Side-chain swaps in a three-helix minibinder against the bacterial protein TsaE

The target is TsaE, the tRNA threonylcarbamoyladenosine biosynthesis protein, from a member of the PVC group of bacteria.

Target sequence: MEQFVTHSAAETMEWGRQLGLKLPLHSIVCLFGDLAAGKTTLIKGLVAGAANIDPSEVQSPTFTYLHIYNGDKKVFHFDLYRLRDVDEFLGMGFDEYFESGGICCIEWSERIASHLPANSIHITLSHEGLDKRKITVRDSNETIF

Starting binder sequence: GEEEEREELYDMMYDHFGDDAYFESLEEAERAKNRFLEILRAKGKSERFIRLFEKEFAKILGQ

Structure prediction before any mutation:
């Protein structure tokens, strides 16, 4: 388990970009953290790094649950904030994206905690005051960290 | 109950502050807090609801 501190939205986005550059296909990145903690800012960077897409084009799909970015690598961006329960996730077939050969990044992953793949990378963002964030990473398979 | 109030508060905060909240200074954060308090009061939210917001906003500031 590793911890990082970022001091601005730009630093959090750049941290995400560096992660996106390193992620192999089939990676599953599960994001945790309270409201406004920086999950979307990190994912903007991640999509930019993995898919080579302008981060300004990345928005959380809060009402649609999923947005797919087709770039250098395909990125499946989930936002589960409004998900009712795990049965809704499964009923929509969303777990099939875990095997589809792209990169999954999942905001509000705690909403499906019982069904997160064992090989996923868990990232928790915490507020550290103003624009400062703490990024805590658990990478059980040590794929990246 | 309290859980329903927290859920309502989170929805309102999400709509107002968006996905992520970054402040360059404590003064900017305080102004943002006060603008949202005005909204809550204008909507007739109870003092208990306002205290819940202040508690959640303190988390955003890392307090």
């Amino acid at each position: 388990m590793e911890q990082f501190v970022t001091h601005s939205a730009a630093e959090t986005m750049e941290w995400g970009r560096q992660l996106g550059l390193k992620l192999p296909l089939h990676s599953i990145v599960c994001l945790f953290g309270d409201l406004a903690a920086g999950k979307t800012t990190l994912i903007k960077g991640l999509v930019a790094g993995a898919a080579n897409i302008d981060p300004s084009e990345v928005q959380s799909p809060t009402f649609t649950y999923l947005h797919i970015y087709n770039g250098d690598k395909k990125v499946f961006h989930f936002d589960l904030y409004r998900l009712r329960d795990v049965d809704e996730f499964l009923g929509m077939g969303f777990d099939e994206y875990f095997e589809s050969g792209g990169i999954c990044c999942i905001e509000w992953s705690e909403r499906i905690a019982s069904h997160l793949p064992a090989n996923s990378i868990h990232i928790t963002l915490s507020h550290e005051g103003l624009d400062k964030r703490k990024i805590t990473v658990r990478d059980s398979n040590e794929t990246i960290f | 109950g309290e859980e329903e109030e927290r859920e309502e508060l989170y929805d309102m905060m999400y709509d107002h502050f968006g996905d992520d909240a970054y402040f360059e200074s404590l003064e900017e954060a305080e102004r943002a807090k006060n603008r949202f308090l005005e909204i809550l009061r204008a909507k007739g939210k109870s003092e208990r609801f306002i205290r819940l917001f202040e508690k959640e906003f303190a988390k955003i500031l890392g307090q």

All structures and effects described here were computed, the effects being judged from interface scores, and nothing was measured by experiment.

The first variant makes two swaps in the loop after the binder's first helix: serine in place of Ala21 and tyrosine in place of Ser25. In the parent, here the starting design, Ala21 bonds through its backbone to the target's Ala36 and Arg133, while Ser25 only grazes the target's Leu130. The variant is inferior by the score. Neither new residue is placed with confidence, so its contacts cannot be described. One possible reason is that a bulky tyrosine is hard to fit where a small serine sat, but the two swaps are not separated. The starting design remains the parent.

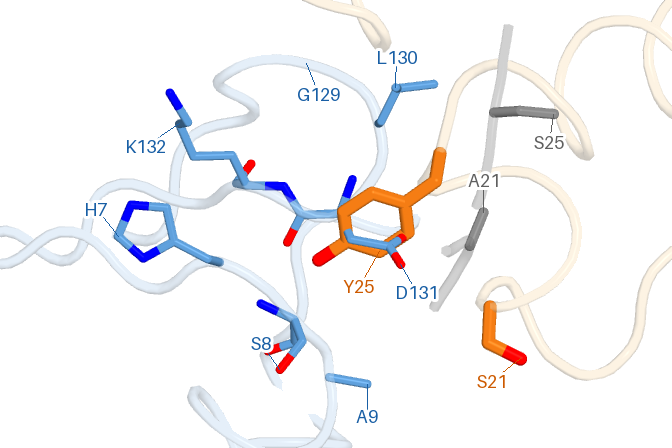
Serine in place of Ala21 and tyrosine in place of Ser25, laid onto the earlier design's pose, near target residues Ala9, Leu130 and Asp131; the old side chains are gray, the new ones orange and the target's residues blue. Each close-up shows one of several predicted models, with close polar atoms joined by dashes; the description keeps to bonds found in a majority of the models.

The next variant touches three places: phenylalanine in place of Tyr14 in helix 1, leucine in place of Phe23 in the loop, and glycine in place of Ile60 in helix 3. Tyr14 packs against the target's Leu35, Thr62 and Tyr81 and hydrogen-bonds to Thr62 and Asp79. Phe23 offers a backbone hydrogen bond to Asp131, and Ile60 packs on Ala36 and His127, with a backbone hydrogen bond to His127. Predicted affinity decreases, and the parent stands. The new placements are uncertain. All three swaps remove side-chain atoms, and the loss of polar and nonpolar contact together may be the cause.

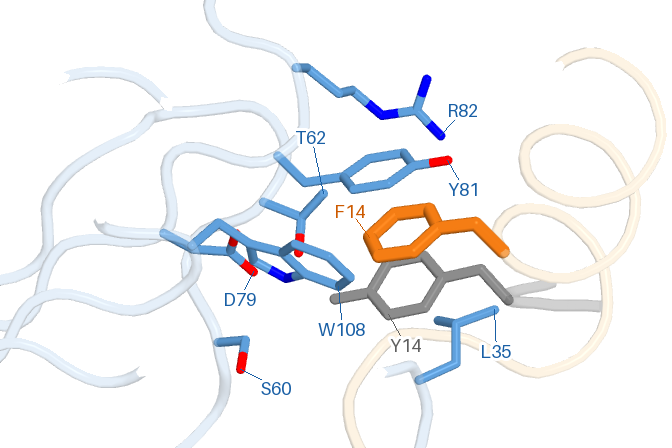
Phenylalanine in place of Tyr14, near target residues Leu35, Thr62, Asp79 and Tyr81.

Now come histidine in place of Tyr10, in helix 1, and phenylalanine in place of Tyr22, in the loop. Tyr10 makes only light contact with the target's Leu35 and Tyr81. Tyr22 is well buried against Ser8, Ala9, Thr41, Asp131 and Arg133, yet its hydroxyl has no hydrogen bond there. This variant is far superior by the score and becomes the new parent. Phe22 keeps all of those contacts and adds Thr12 and Gly38, while the backbone of His10 hydrogen-bonds to Tyr81. Shedding an unpaired hydroxyl from a packed site probably helps, though the share due to His10 is unknown.

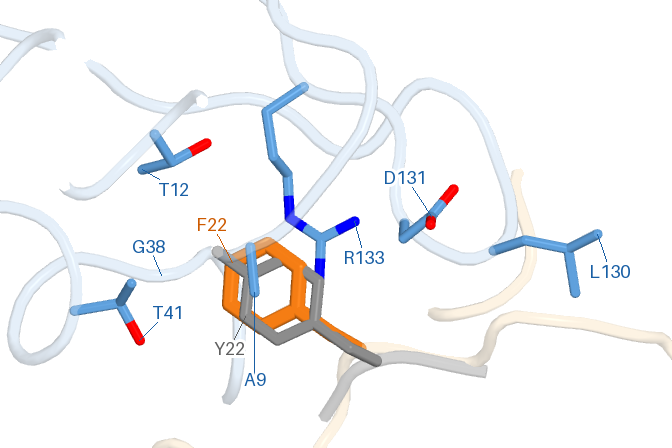
Phenylalanine in place of Tyr22, near target residues Ala9, Thr12, Gly38, Thr41 and Arg133.

From this parent, one variant puts phenylalanine in place of Tyr14 and glycine in place of Phe22. Tyr14 now also packs on the target's Trp108 and still hydrogen-bonds to Asp79; Phe22 has the broad contacts just described. Predicted affinity decreases greatly, so the parent is kept. Phe14 holds on to Leu35, Thr62 and Tyr81 but loses Trp108 and the bond to Asp79. Gly22 does little more than brush Arg133. Glycine has no side chain to fill the space, which likely accounts for much of the loss.

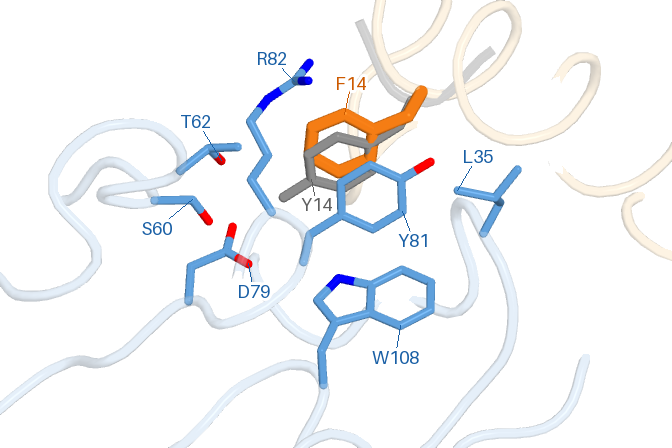
Phenylalanine in place of Tyr14, near target residues Leu35, Thr62, Asp79, Tyr81 and Trp108.

Three neighbors in the loop change together next: isoleucine in place of Phe22, tyrosine in place of Phe23 and glycine in place of Ser25. Phe23 packs on the target's Leu130 and pairs backbone to backbone with Leu130 and Asp131; Ser25 touches Leu130 only slightly. By the score the variant is far inferior, and the parent is unchanged. Ile22 still reaches Ala9, Gly38, Thr41, Asp131 and Arg133 but no longer Ser8 or Thr12. Tyr23 keeps its link to Asp131 and gives up both contacts with Leu130. Isoleucine lacks the flat ring of phenylalanine, so it may fill this site less completely.

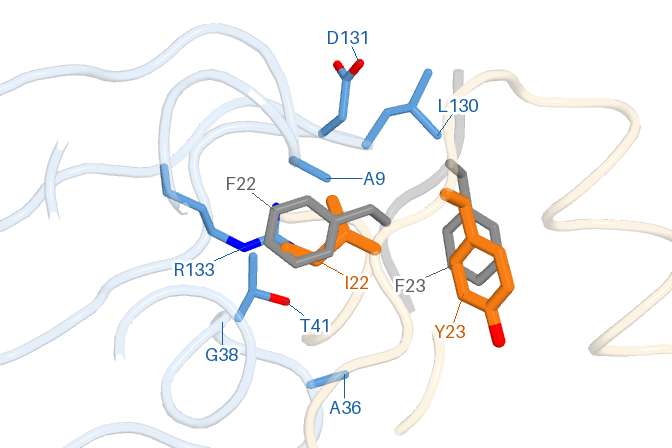
Isoleucine in place of Phe22 and tyrosine in place of Phe23, near target residues Ala9, Thr41, Leu130, Asp131 and Arg133.

Another variant combines arginine in place of Tyr14 with threonine in place of Ile60. The parent's Tyr14 spans Leu35, Thr62, Tyr81 and Trp108 and bonds to Asp79, and its Ile60 packs on Ala36 and His127. The result is inferior by the score and is not carried forward. Arg14 forms a salt bridge with Asp79, as opposite charges should, but of the packing only Thr62 remains. Thr60 keeps His127 and loses Ala36. The new charge pair apparently does not repay the lost nonpolar contact.

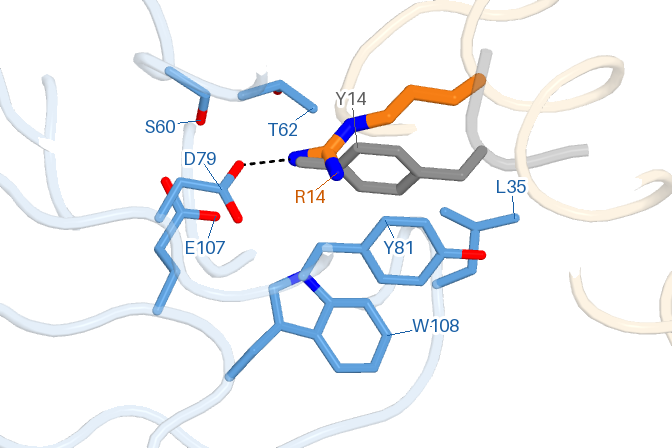
Arginine in place of Tyr14, near target residues Leu35, Thr62, Asp79, Tyr81 and Trp108.

Valine in place of Asp19, leucine in place of Ala21 and tryptophan in place of Phe22 form the next loop variant. Asp19 lightly touches the target's Thr40, and the backbone of Ala21 hydrogen-bonds to Arg133. Predicted affinity decreases, leaving the parent in place. Yet Val19 packs on Thr40 and pairs with the backbone of Ala36, Leu21 adds packing on Ala36, and Trp22 keeps most of the phenylalanine's contacts, losing Gly38 and gaining a hydrogen bond to Thr41. These contacts do not explain the drop.

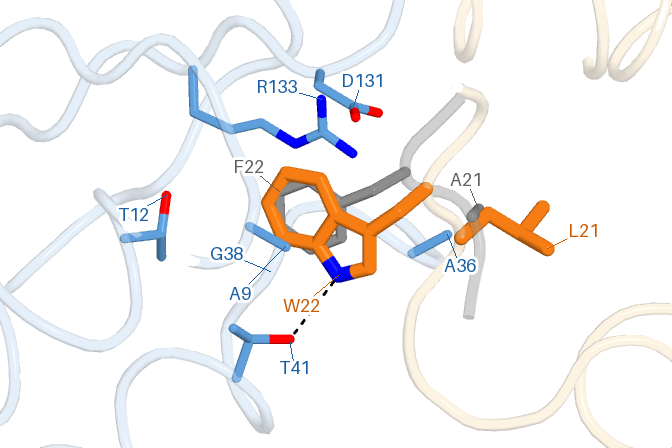
Tryptophan in place of Phe22 and leucine in place of Ala21, near target residues Ala9, Ala36, Thr41, Asp131 and Arg133.

A further variant has isoleucine in place of Ala21, aspartate in place of Glu24 and valine in place of Ala29. Glu24, in the loop, grazes the target's Asp131, and Ala29, in helix 2, grazes Leu130. The variant is far inferior by the score, and the parent holds. Ile21 packs on Ala36 while retaining the backbone bond to Arg133, and the other two positions still make only slight contact. Again the contacts give no clear reason; strain within the binder is possible but not shown.

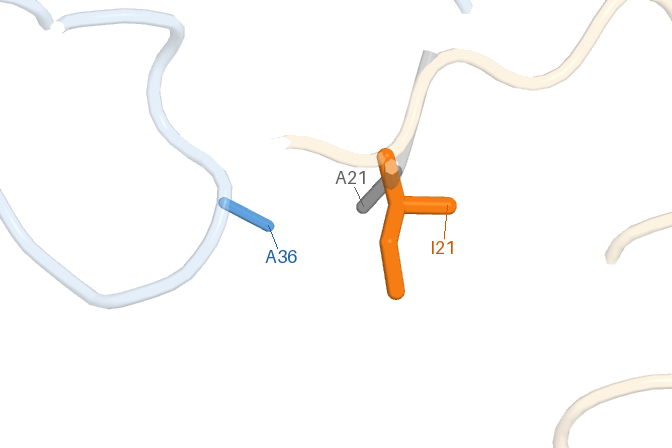
Isoleucine in place of Ala21, near target residue Ala36.

Methionine in place of Tyr14 is tried together with glutamine in place of Lys59, a helix 3 residue that scarcely meets the target's His127. Predicted affinity decreases, and the parent stays. Met14 packs on Leu35 and Tyr81 but loses Thr62, Trp108 and the hydrogen bond to Asp79. Gln59 is as peripheral as the lysine was. Elsewhere, Asp15 of the binder loses its salt bridge with the target's Arg82. Methionine has no polar group to replace the tyrosine hydroxyl, which may contribute.

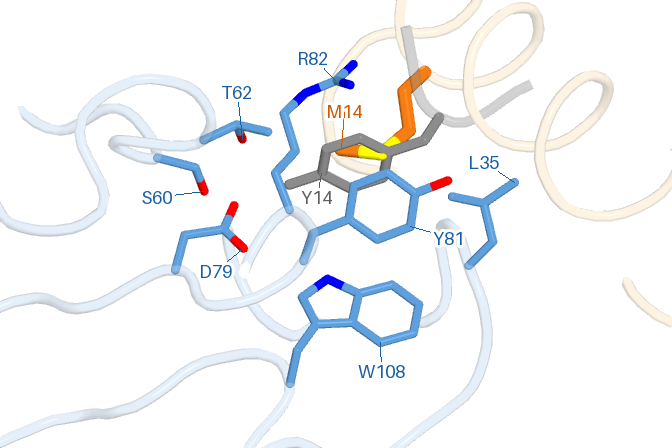
Methionine in place of Tyr14, near target residues Leu35, Thr62, Asp79, Tyr81 and Trp108.

Then threonine replaces Tyr14, asparagine replaces Phe22 and isoleucine replaces Phe23. Together the old residues cover ground from the target's Leu35 and Trp108 to Leu130 and Arg133. The variant is far inferior by the score and is set aside. No reliable placement emerges for any of the three. Three aromatic rings are gone at once, and a polar asparagine is a poor match for a site that held phenylalanine.

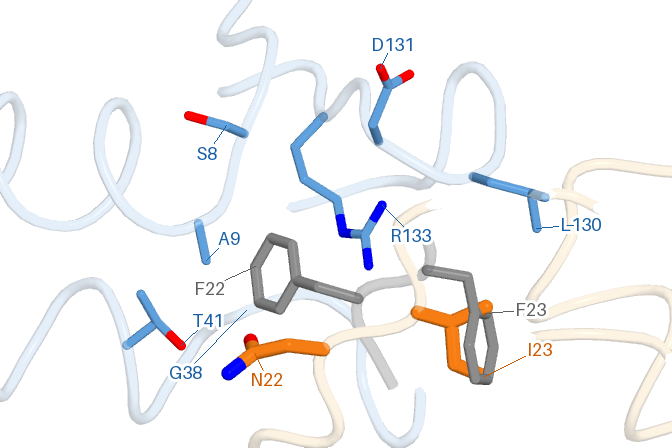
Asparagine in place of Phe22 and isoleucine in place of Phe23, near target residues Ala9, Thr41, Leu130, Asp131 and Arg133.

The following variant carries alanine in place of Gly18, valine in place of Phe22 and leucine in place of Lys59. Gly18, in the loop, just meets the target's Ala36; Phe22 and Lys59 are as before. Predicted affinity falls greatly, and the parent remains. The new side chains have no dependable position. Valine is nonpolar but much smaller than phenylalanine, so underfilling at position 22 is a reasonable suspicion.

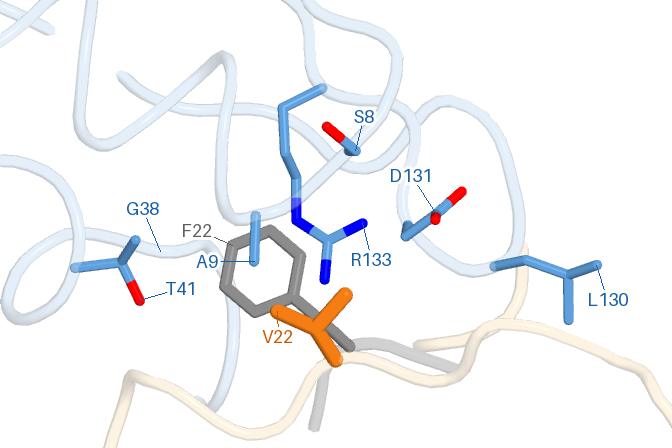
Valine in place of Phe22, near target residues Ala9, Gly38, Thr41, Asp131 and Arg133.

Lysine in place of Phe22 comes with serine in place of Gly62, a residue near the end of the chain that lightly touches the target's Gly129. This pair is far inferior by the score, so the parent is retained. The model gives neither residue a trustworthy position. A charged, flexible lysine is unlikely to replace the packing of a nonpolar ring.

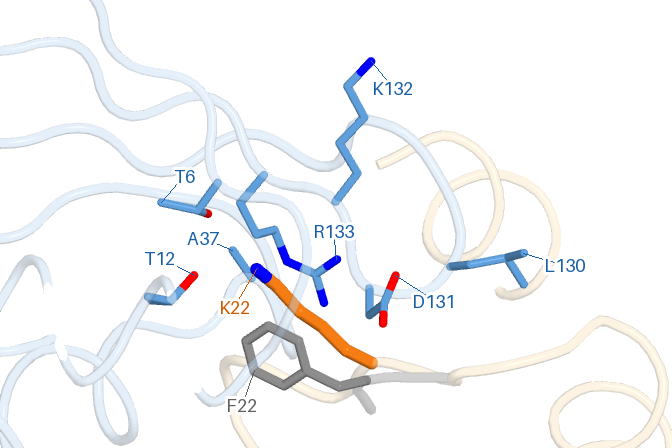
Lysine in place of Phe22, laid onto the earlier design's pose, near target residues Thr12, Leu130, Asp131 and Arg133.

At the far end of the binder, serine in place of Ile60 is paired with tyrosine in place of Gly62. Ile60 packs on the target's Ala36 and His127; Gly62 merely skirts Gly129. Predicted affinity decreases sharply, and the parent is kept. Ser60 retains the backbone bond and some packing on His127 but loses Ala36, and Tyr62 finds no lasting contact with the target. The smaller, polar serine gives less nonpolar contact, which may be part of the cause.

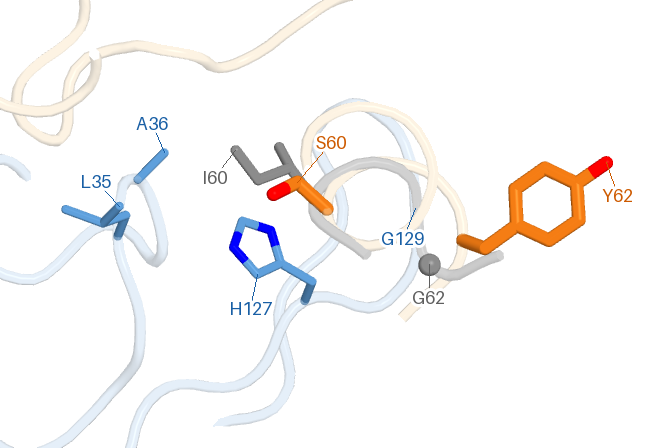
Serine in place of Ile60 and tyrosine in place of Gly62, near target residues Leu35, Ala36, His127 and Gly129.

Lysine in place of Met13, valine in place of Glu24 and glycine in place of Ser25 make up the next variant. Met13, in helix 1, packs on the target's Leu35, whereas Glu24 and Ser25 are marginal. The outcome is far inferior by the score, and the parent does not change. Where the new residues settle is unclear. Putting a positive charge beside a nonpolar leucine is a plausible cause.

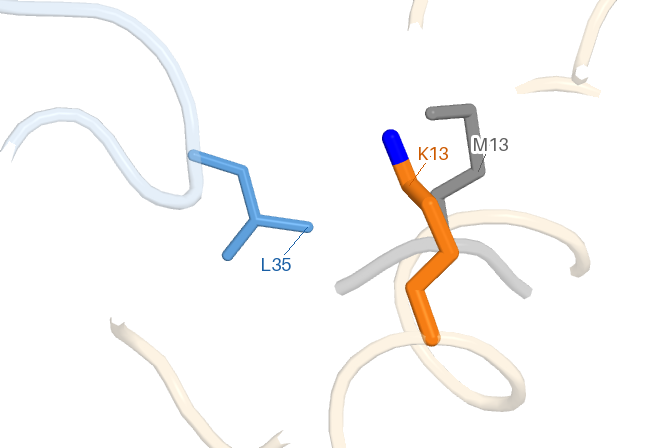
Lysine in place of Met13, near target residue Leu35.

Alanine in place of Gly18 returns, this time with tyrosine in place of Glu56 in helix 3. Gly18 barely meets Ala36, and Glu56 has no steady contact with the target. This variant is superior by the score and becomes the parent. Tyr56 hydrogen-bonds to the target's Asp34 and packs on Asp34 and Leu35, while Ala18 just reaches Thr40. His10 gains packing on Leu35 and Tyr81. Replacing an acid near Asp34 with a neutral aromatic probably removes repulsion, though the part played by Ala18 is not isolated.

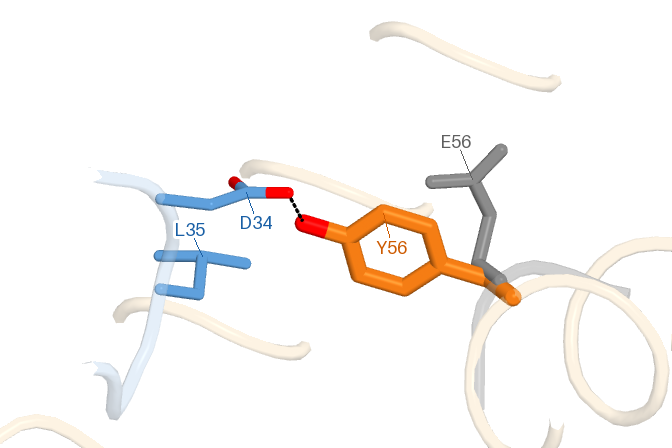
Tyrosine in place of Glu56, near target residues Asp34 and Leu35.

With this parent, tryptophan goes in place of His10, glycine in place of Ala21 and aspartate in place of Glu24. His10 now hydrogen-bonds to the target's Asp34 and Tyr81 and packs on Leu35, Tyr81 and Trp108. The variant proves far inferior by the score, and the parent stands. Trp10 packs on Asp34 and Trp108 but makes neither side-chain hydrogen bond, and Gly21 loses the backbone bond to Arg133. Tryptophan's larger, less polar ring seems a weaker match for Asp34 and Tyr81.

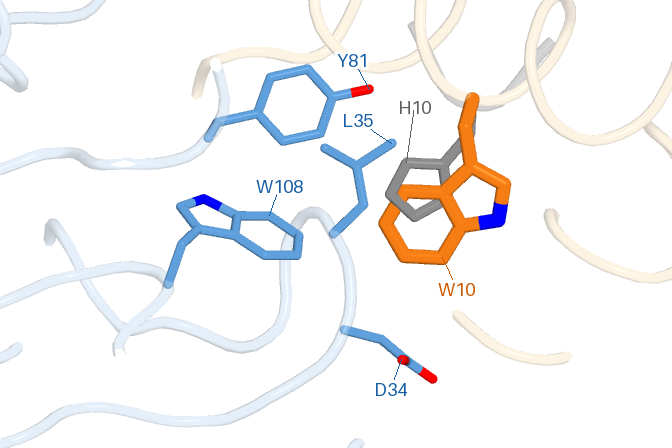
Tryptophan in place of His10, near target residues Asp34, Leu35, Tyr81 and Trp108.

Tryptophan in place of Phe17, lysine in place of Phe22 and tyrosine in place of Ala29 follow. Phe17, at the end of helix 1, brushes the target's Ala36; Ala29 brushes Leu130; Phe22 remains broadly packed. Predicted affinity drops by a large margin, and the parent is unchanged. Trp17 and Tyr29 contact the target no better than before, and Lys22 packs on Ala9 alone. Losing the nonpolar ring at position 22 is the likeliest contributor.

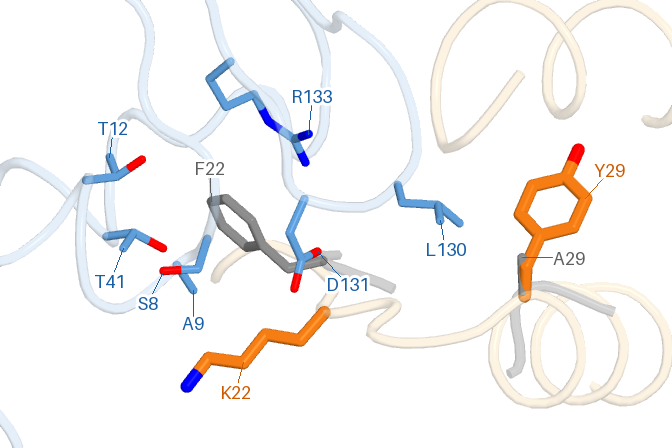
Lysine in place of Phe22 and tyrosine in place of Ala29, near target residues Ala9, Thr41, Leu130, Asp131 and Arg133.

The last variant sets valine in place of Tyr14, arginine in place of Leu26 in helix 2, and phenylalanine in place of Leu61 in helix 3. Tyr14 packs on Leu35, Thr62, Tyr81 and Arg82 and bonds to Asp79, while Leu26 and Leu61 lie at the edge, near Leu130. Predicted affinity increases, and this variant replaces the parent. Val14 packs on Leu35, Tyr81 and Trp108 without the bond to Asp79; Arg26 packs on Leu130 and Phe61 on His127. Met13 and Phe17 also pack on Leu35. The added nonpolar contact may outweigh the lost hydrogen bond, but no single swap can be credited.

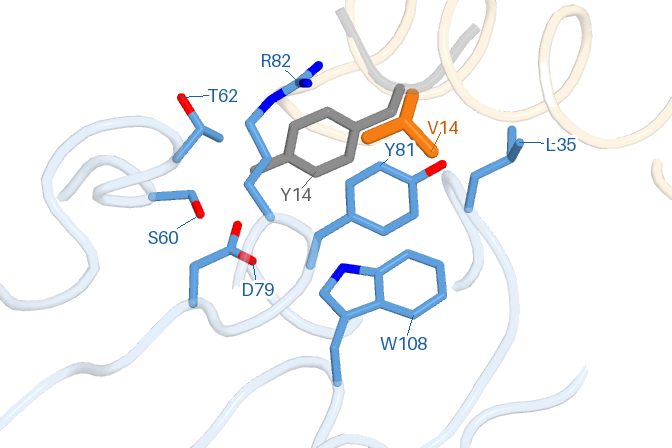
Valine in place of Tyr14, near target residues Leu35, Thr62, Asp79, Tyr81 and Trp108.

This last variant is the best design overall, far superior to the starting one by the score. It carries His10, Val14, Ala18, Phe22, Arg26, Tyr56 and Phe61.

Final binder sequence: GEEEEREELHDMMVDHFADDAFFESREEAERAKNRFLEILRAKGKSERFIRLFEKYFAKIFGQ

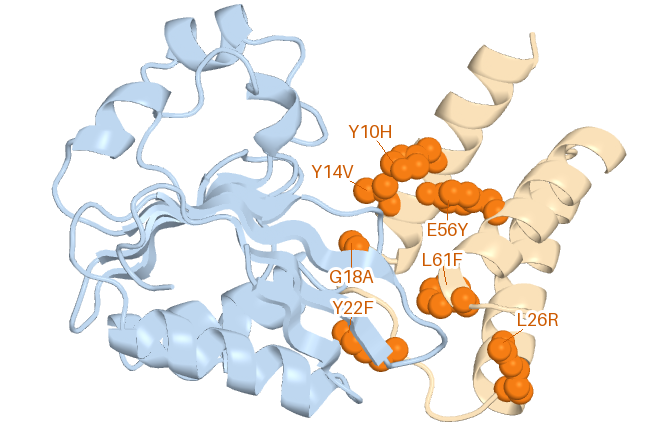
The whole final complex, with the target pale blue, the binder pale orange and the side chains that differ from the start shown as orange spheres.

What this target wants, so far as the predictions show, is a nonpolar core framed by a few well-placed polar contacts. Position 22 of the binder is the clearest case. Phenylalanine is favored there, against the target's Ala9, Thr12, Thr41 and Arg133; glycine, isoleucine, valine, asparagine, lysine and tryptophan all appear in inferior variants, though always beside other swaps. Position 23 also keeps its phenylalanine, on Leu130. Around the target's Leu35, the predictions favor nonpolar residues at 13 and 14, with histidine at 10 and tyrosine at 56 reaching Asp34. Position 14 calls for caution: valine appears in a superior variant and phenylalanine, methionine, threonine and arginine in inferior ones, so its partners may matter. Isoleucine at 60 suits His127 better than glycine, serine or threonine did in their combinations. Asp20, which hydrogen-bonds to the target's loop backbone around Gly38 to Thr41, and Asp15, which pairs with Arg82, look worth keeping, but neither was varied. The predictions advise against small, polar or charged residues at 22, an acid at 56 facing Asp34, and changes to Ala21, where serine, leucine, isoleucine and glycine all came with losses not clearly their own.